# A nanobody interface with the flagellar protein FliT

The target was the flagellar protein FliT from Psychromonas, or possibly one domain of it. The binding site was largely helical and mixed hydrophobic side chains with polar and charged ones. All structures and outcomes described here were computational predictions, untested by experiment.

Target sequence: MRDNALQQSYIKQVKLLTGGLQRATEHEDLDQISKYEAVIEKLLTDLAGKEIPPALRLALSKLKVQHEQTSEIITEKLNDVKSALVNLNKSKKRMGAYSQSSITNIIVKA

Starting nanobody: QVQLVESGGGLVQAGGSLRLSCAASGYTDSILLMGWYRQAPGKERELVAGIFISLGDPYYADSVKGRFTISRDNAKNTVYLQMNSLKPEDTAVYYCAAKERGSLPFDYWGQGTQVTVSS

Predicted complex (target, then binder):
């Protein structure tokens, strides 16, 4: 990634999405979590296979930390509704899109 | 294809305000985000602001934070850049850009609009 303007744009995008996911997680707002996760997945797909500059890698590492915190909250809420929603344990795969190896590999490399 | 048309540029005195518009037309359903970049003579292009279309959340370069506001009119496929407290160093050609899902880098660019801030 050689264009400084695009690098700064990605850094701002990642920081914005990290903060948005953090706020959605603090409010336990599953709908907002899902919306931020969907946009984050598209962004990480855009970055797949690219060399990640150090500043962007740092921002992505902070996103990874937030994703882990969000995943814990999602797991706790799923347990709270477990009796009626056994199928939601199967949907951890959908809500845990960040744990797919390709997405996880991008975040871990940051 | 998507076409982007900027408008609203011009000459303004320092401390003044301008509002830029960027109208997107064509096949706009898959636009992920839109943004503004600028390039002053002899300088590299730099980020100004962007907005995620589905989230409505904006982001800004540090140099314009608190002075500029990006927004979107959902009904018109149009984004705006409200530029307040303009400084001579804001003088540049301002470009609208749009990115579709799954494409890198920005897919579409406008032709640019000149903003000139006199001291």
């Amino acid at each position: 990634m050689r264009d400084n303007a695009l690098q700064q744009s990605y850094i701002k995008q990642v920081k914005l999405l990290t903060g948005g996911l953090q706020r959605a997680t603090e409010h336990e707002d599953l709908d907002q979590i899902s919306k931020y996760e969907a946009v984050i997945e598209k962004l990480l797909t855009d970055l797949a296979g690219k060399e990640i500059p150090p500043a962007l890698r740092l921002a992505l590492s902070k996103l990874k930390v937030q994703h882990e915190q969000t995943s814990e909250i999602i797991t706790e809420k799923l347990n709270d509704v477990k009796s009626a929603l056994v199928n939601l344990n199967k949907s951890k795969k959908r809500m845990g899109a960040y744990s797919q190896s390709s997405i996880t590999n991008i975040i871990v490399k940051a | 294809q998507v076409q982007l048309v900027e408008s609203g540029g011009g000459l303004v005195q320092a401390g003044g305000s301008l509002r830029l518009s960027c109208a997107a037309s064509g096949y706009t359903d898959s636009i992920l985000l839109m943004g503004w970049y600028r390039q002053a003579p002899g300088k590299e292009r730099e980020l100004v602001a962007g907005i995620f279309i589905s989230l409505g959340d904006p982001y800004y370069a540090d140099s314009v934070k608190g002075r500029f506001t990006i927004s979107r009119d959902n009904a018109k496929n149009t984004v705006y850049l409200q530029m307040n407290s303009l400084k001579p160093e804001d003088t540049a050609v301002y470009y609208c850009a749009a990115k579709e899902r799954g494409s890198l880098p920005f897919d579409y660019w406008g032709q640019g609009t000149q903003v000139t801030v006199s001291s």

Residues were numbered sequentially along each chain, without an antibody scheme. Each variant was built on and compared with the reference, the best design up to that point.

## CDR2 and the neighbouring loops

With histidine in place of Leu32, lysine in place of Phe52 and leucine in place of Tyr59, the nanobody was predicted to bind far less tightly. Its Phe52 had covered target Gln13, Leu16, Leu17 and Val39, its Tyr59 had hydrogen-bonded to target Ser9 and Gln13, and its Leu32 had rested on target Lys42. No reliable pose emerged, but a charge on a hydrophobic patch and the missing hydroxyl were plausible liabilities.

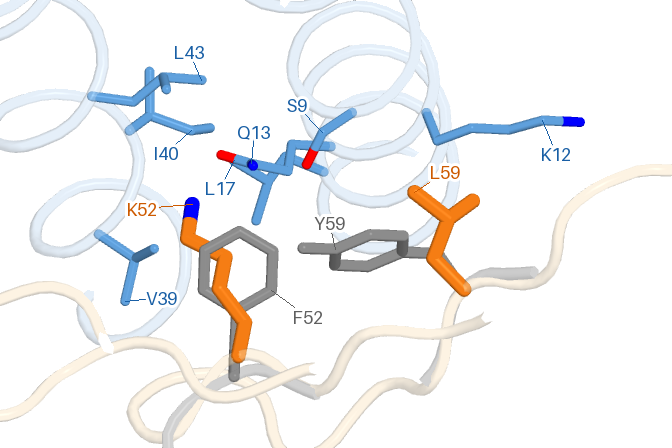
Leucine in place of Tyr59 and lysine in place of Phe52, on the reference pose near target Ser9, Gln13, Leu17 and Val39, with old side chains gray, new ones orange and target residues blue. Each close-up shows one of several predicted models, with close polar atoms joined by dashes; the discussion ignores those that don't recur across predictions.

Threonine in place of Ser54, with leucine in place of Phe106, sharply reduced predicted binding. Binder Ser54 had only grazed target Val39, while Phe106 had lain against target Leu6. The smaller leucine may have covered Leu6 poorly, although the complex was too uncertain to blame either mutation.

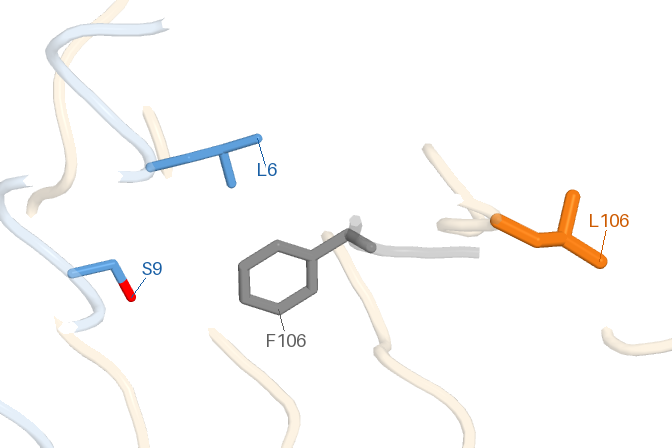
Leucine in place of Phe106, on the reference pose near target Leu6 and Ser9.

## Position 104 in CDR3

Isoleucine in place of Leu104 rendered the binder much less potent in the prediction. The leucine had fitted against target Tyr10 and Lys50, whereas the variant had no dependable pose. Because the two residues are isomers, this single mutation suggested that shape mattered, with branching next to the backbone perhaps hindering the loop.

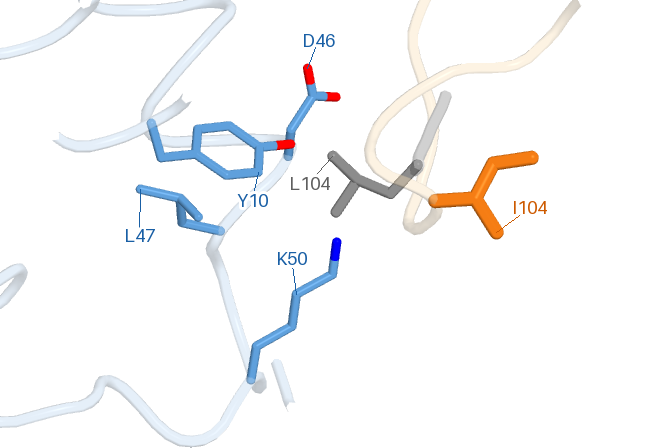
Isoleucine in place of Leu104, near target Tyr10, Asp46, Leu47 and Lys50.

For valine in place of Tyr59 together with isoleucine in place of Leu104, the model suggested far lower affinity. Valine could not supply the tyrosine's hydrogen bonds and offered less surface to target Lys12, Gln13 and Leu16. No new contacts could be assigned, and the isoleucine alone could have accounted for the decline.

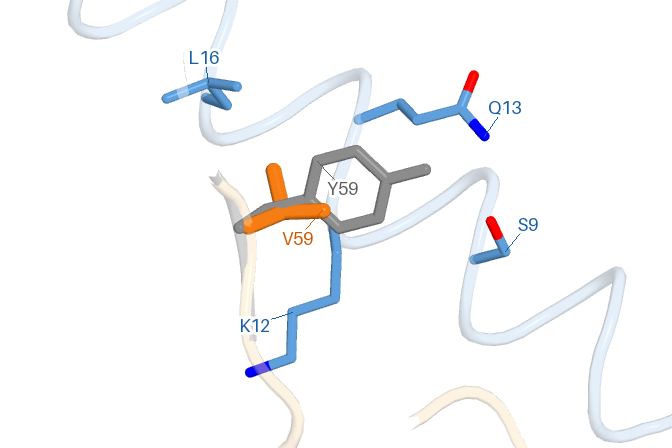
Valine in place of Tyr59, on the reference pose near target Ser9, Lys12, Gln13 and Leu16.

## CDR2 against the target helices

Were the binder to carry tyrosine in place of Phe52 and methionine in place of Lys99, a large loss of binding would be expected. The first mutation brought a hydroxyl to the patch around target Leu17, and the second removed the charge that had paired with target Asp46. Either could have contributed, and the pose was unresolved.

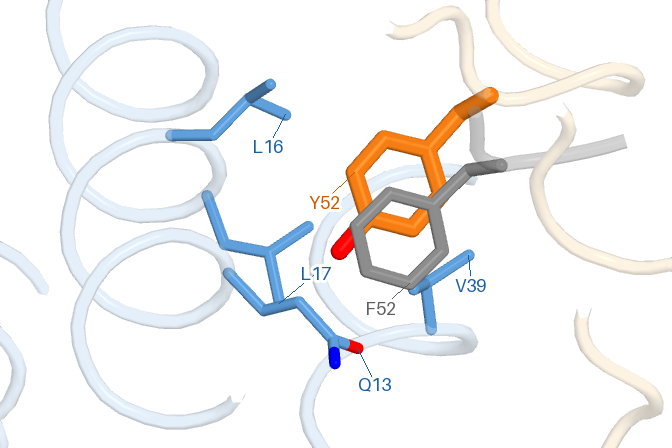
Tyrosine in place of Phe52, near target Gln13, Leu16, Leu17 and Val39.

The variant with tyrosine in place of Leu55 and asparagine in place of Tyr59 was modelled as binding far less tightly. Binder Leu55 had nestled among target Lys35, Tyr36 and Val39, where a ring may have been too bulky. Asparagine was probably too short to replace the contacts of Tyr59, though no trustworthy structure was available to check.

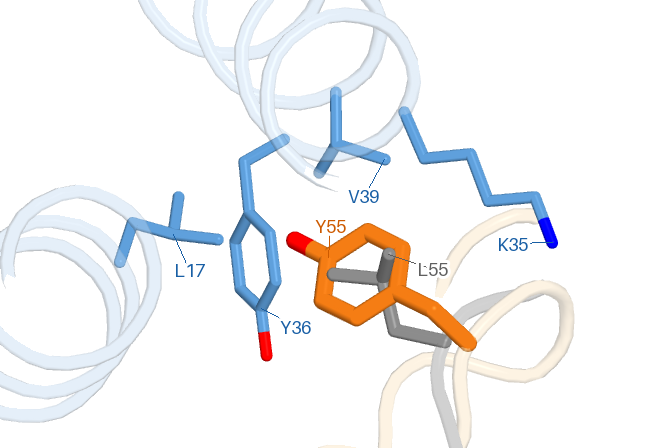
Tyrosine in place of Leu55, on the reference pose near target Lys35, Tyr36 and Val39.

Combining tryptophan in place of Leu32, tyrosine in place of Phe52 and glycine in place of Ser54 reduced predicted binding, though less drastically. The mutations added bulk where the binder had met target Lys42, polarity near target Leu17, and flexibility within CDR2. The placement remained uncertain, and their effects could not be separated.

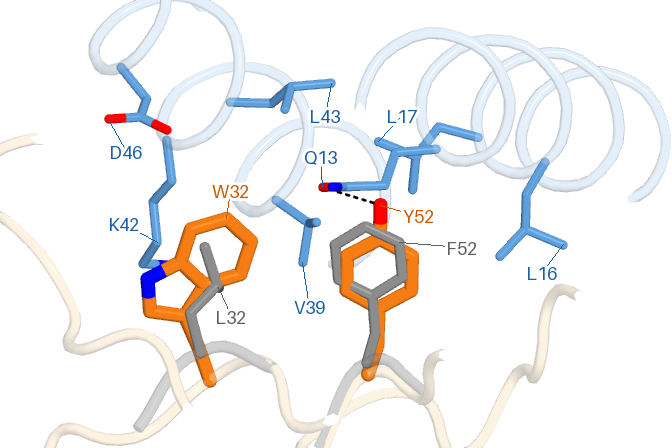
Tyrosine in place of Phe52 and tryptophan in place of Leu32, near target Leu17, Val39, Lys42 and Asp46.

## The base of CDR2 and the CDR3 loop

Isoleucine in place of Asp57 and arginine in place of Leu104 were predicted to make the binder much less potent. Binder Asp57 had touched target Leu16 and hydrogen-bonded to target Tyr36, a bond that isoleucine's side chain cannot form. Arginine might also have been repelled by target Lys50, but the model settled on no pose.

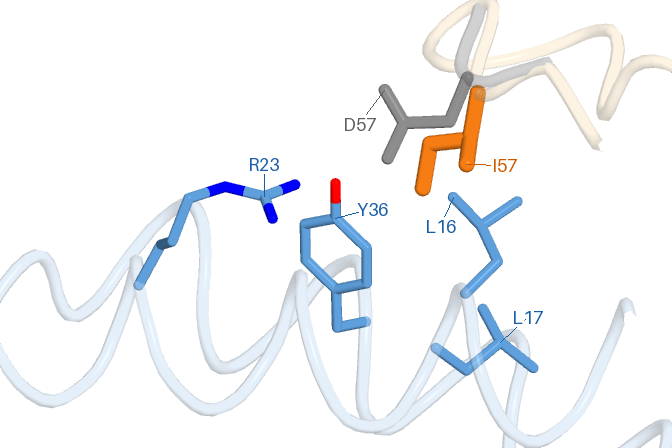
Isoleucine in place of Asp57, on the reference pose near target Leu16, Arg23 and Tyr36.

With threonine in place of Pro58 and tyrosine in place of Leu104, the model suggested higher affinity. Threonine, like proline, only brushed target Leu16, and tyrosine exchanged packing on target Tyr10 and Lys50 for slight contact with Asp46. Elsewhere, binder Leu32 and Asp57 gained packing on target Val39 and Tyr36, respectively. The mutated residues' own contacts did not explain the gain. Both mutations were carried into the new reference.

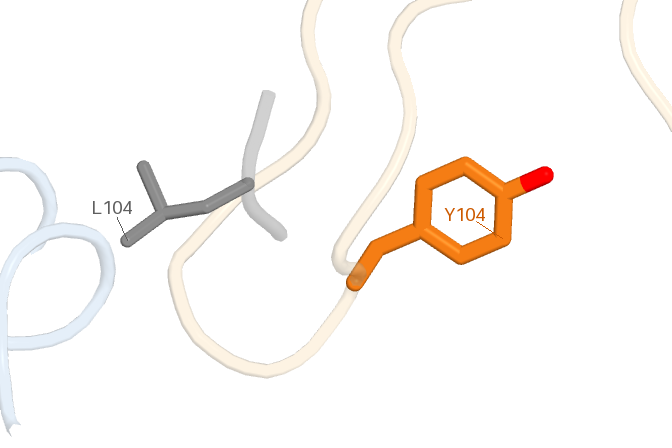
Tyrosine in place of Leu104, with the previous binder laid onto the new pose.

Alanine in place of Leu33, tyrosine in place of Leu55 and proline in place of Asp107 brought a large predicted loss of binding. Binder Leu33 had leaned on target Gln13, which alanine would struggle to reach, and tyrosine may again have crowded target Tyr36 and Val39. Binder Asp107 had made no consistent contact, though proline could have distorted CDR3. No clear pose distinguished these possibilities.

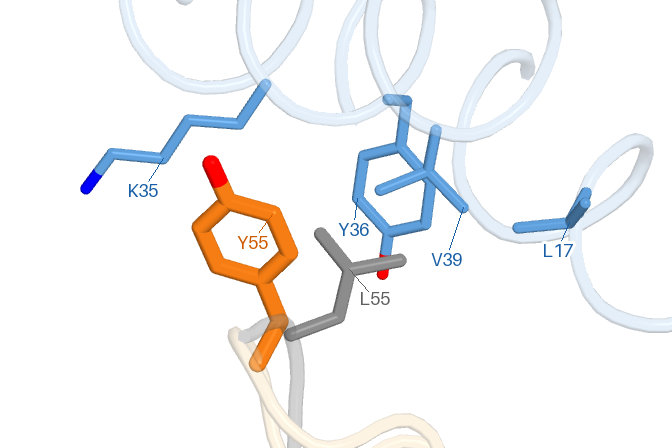
Tyrosine in place of Leu55, on the reference pose near target Leu17, Lys35, Tyr36 and Val39.

The variant with asparagine in place of Asp57, glycine in place of Arg101 and leucine in place of Tyr104 was expected to bind far less tightly. It could not be placed reliably. Neutralizing binder Asp57 may have weakened its hydrogen bond to target Tyr36, while glycine removed the side chain that had met target Lys42 and perhaps loosened CDR3. Leucine merely restored the starting residue.

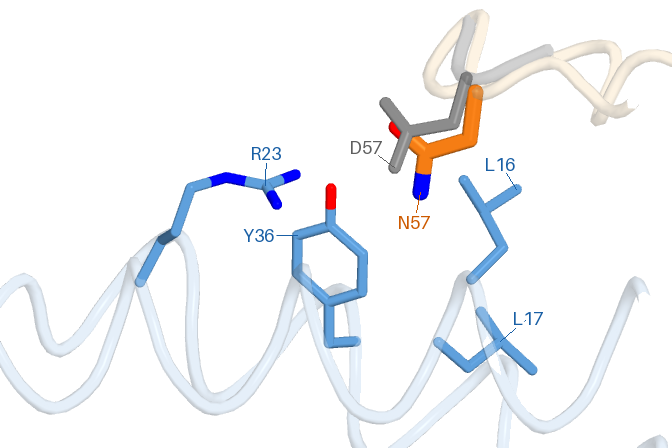
Asparagine in place of Asp57, on the reference pose near target Leu16, Arg23 and Tyr36.

## CDR1 and CDR3 around target Lys42 and Asp46

Phenylalanine in place of Leu32, with arginine in place of Tyr59, greatly reduced computed binding. Binder Leu32 had contacted target Val39 and Lys42, and the ring's position was undetermined. Arginine replaced a well-connected aromatic residue with a positive charge near target Lys12, a plausible but unproven cause.

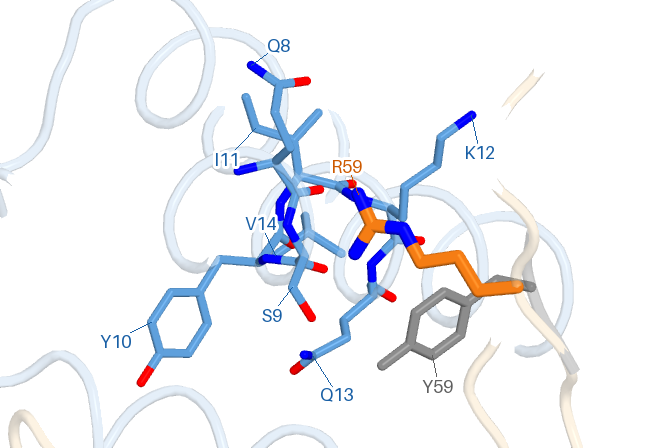
Arginine in place of Tyr59, on the reference pose near target Ser9, Lys12 and Gln13.

Tyrosine in place of Leu32 rendered the binder more potent in the prediction. Its ring kept the contact with target Lys42, though not Val39 in this model, and it added a hydrogen bond to target Asp46. Binder Ser103 also gained a backbone hydrogen bond to Asp46. Tyrosine probably suited this spot by offering a ring to the lysine's hydrocarbon chain and a hydroxyl to the carboxylate. This variant became the reference.

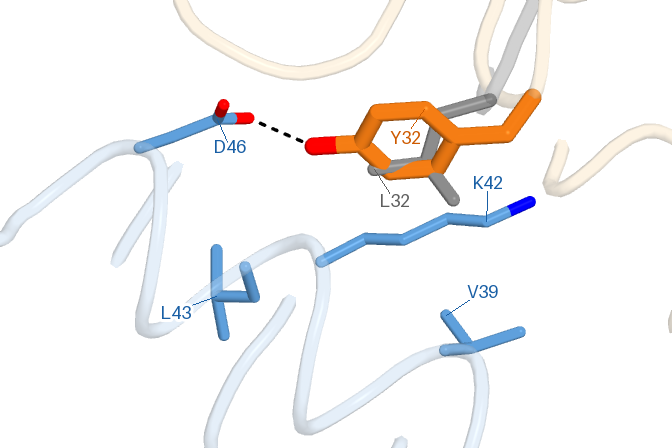
Tyrosine in place of Leu32, near target Val39, Lys42, Leu43 and Asp46.

For proline in place of Arg101, leucine in place of Tyr104 and glutamate in place of Pro105, the model suggested higher affinity. Arginine had by then only skirted target Glu41, Lys42, Thr45 and Asp46, whereas proline sat against Lys42 without a like charge. Leucine retained contacts that Tyr104 had acquired with target Met1, Leu6, Tyr10 and Lys50, and added a backbone hydrogen bond to Tyr10. Glutamate preserved packing on target Leu6, while binder Leu33 and Tyr37 lost packing contacts. A better-seated CDR3 may have outweighed those losses, although no mutation could be credited individually. All three were carried forward.

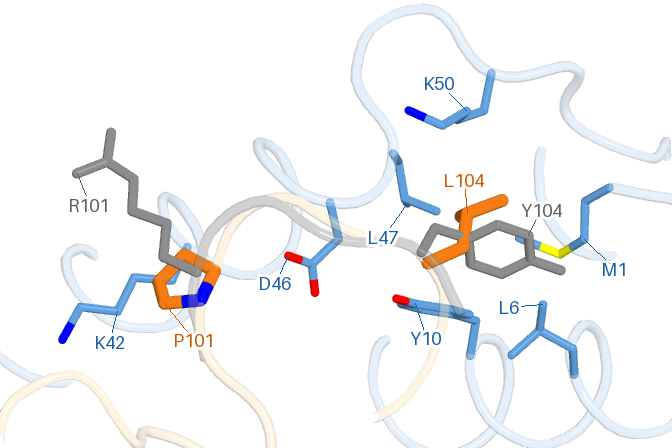
Leucine in place of Tyr104 and proline in place of Arg101, near target Leu6, Tyr10, Lys42 and Lys50.

## CDR1 and CDR2 around target Val39

Were the binder to take glycine in place of Tyr32, aspartate in place of Leu33 and arginine in place of Leu55, a large loss of binding would be expected. Glycine removed the ring that now touched target Val39 and Lys42 and hydrogen-bonded to Asp46. Arginine put a like charge near target Lys35, while binder Leu33 had been only marginally engaged. No credible pose was obtained.

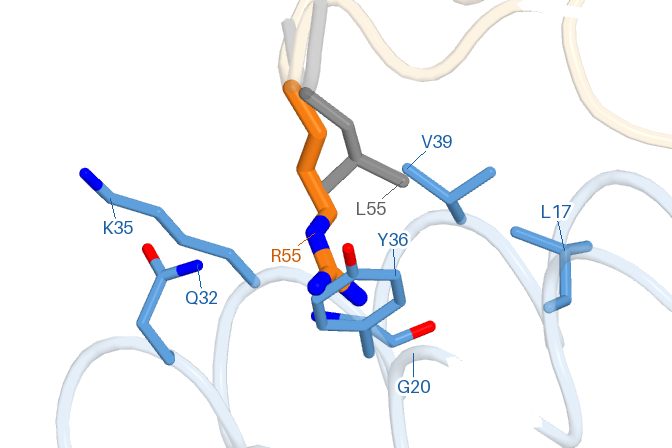
Arginine in place of Leu55, on the reference pose near target Lys35, Tyr36 and Val39.

The variant with isoleucine in place of each of Phe52, Ser54 and Thr58 was predicted to bind far less tightly, and its pose was undefined. Binder Ser54 and Thr58 had made only glancing contacts. Isoleucine probably could not span target Gln13 to Val39 as Phe52 had, although three branched residues might also have strained CDR2.

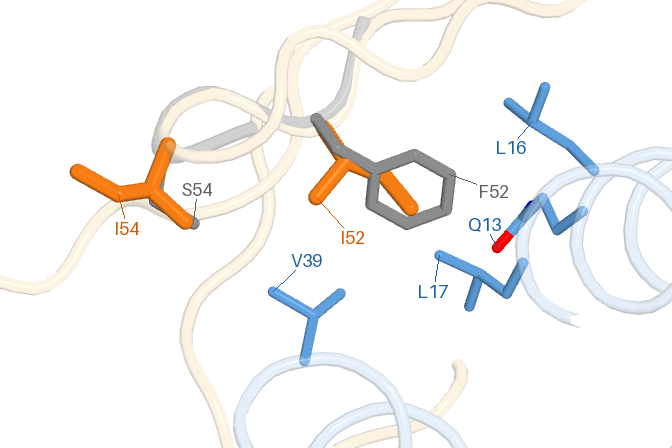
Isoleucine in place of Phe52 and Ser54, on the reference pose near target Gln13, Leu16, Leu17 and Val39.

## The complete interface

The best design carried Tyr32, Thr58, Pro101 and Glu105, with position 104 returned to leucine. It was predicted to bind far better than the starting nanobody, through a confidently modelled interface.

Final nanobody: QVQLVESGGGLVQAGGSLRLSCAASGYTDSIYLMGWYRQAPGKERELVAGIFISLGDTYYADSVKGRFTISRDNAKNTVYLQMNSLKPEDTAVYYCAAKEPGSLEFDYWGQGTQVTVSS

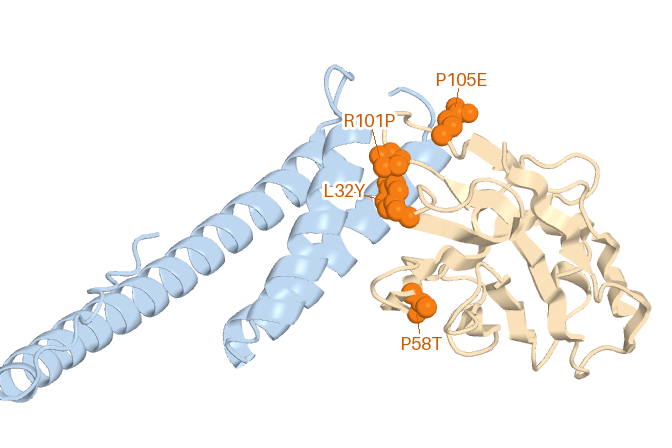
The final complex, with the target pale blue, the binder pale orange and side chains differing from the start as orange spheres.

The predictions favored a hydrophobic centre with polar anchors around it. In CDR2, Phe52 and Leu55 covered the target surface formed by Leu16, Leu17, Tyr36 and Val39, while Asp57 and Tyr59 hydrogen-bonded to target Tyr36 and Gln13. Target Lys12 was met by a salt bridge from binder Asp62 and a backbone hydrogen bond from Tyr60. Target Asp46 drew hydrogen bonds from binder Tyr32 and the Gly102 backbone, and a salt bridge from Lys99. In CDR3, uncharged Pro101 lay on target Lys42, and Leu104 and Glu105 covered the region around target Leu6.

The clearest preferences, each isolated by a single mutation, were for tyrosine over leucine at binder position 32 and for leucine over isoleucine at 104. The predictions also argued against replacing binder Phe52, Leu55, Asp57 or Tyr59, and against adding positive charges beside the target's lysines, although that evidence came only from combined mutations.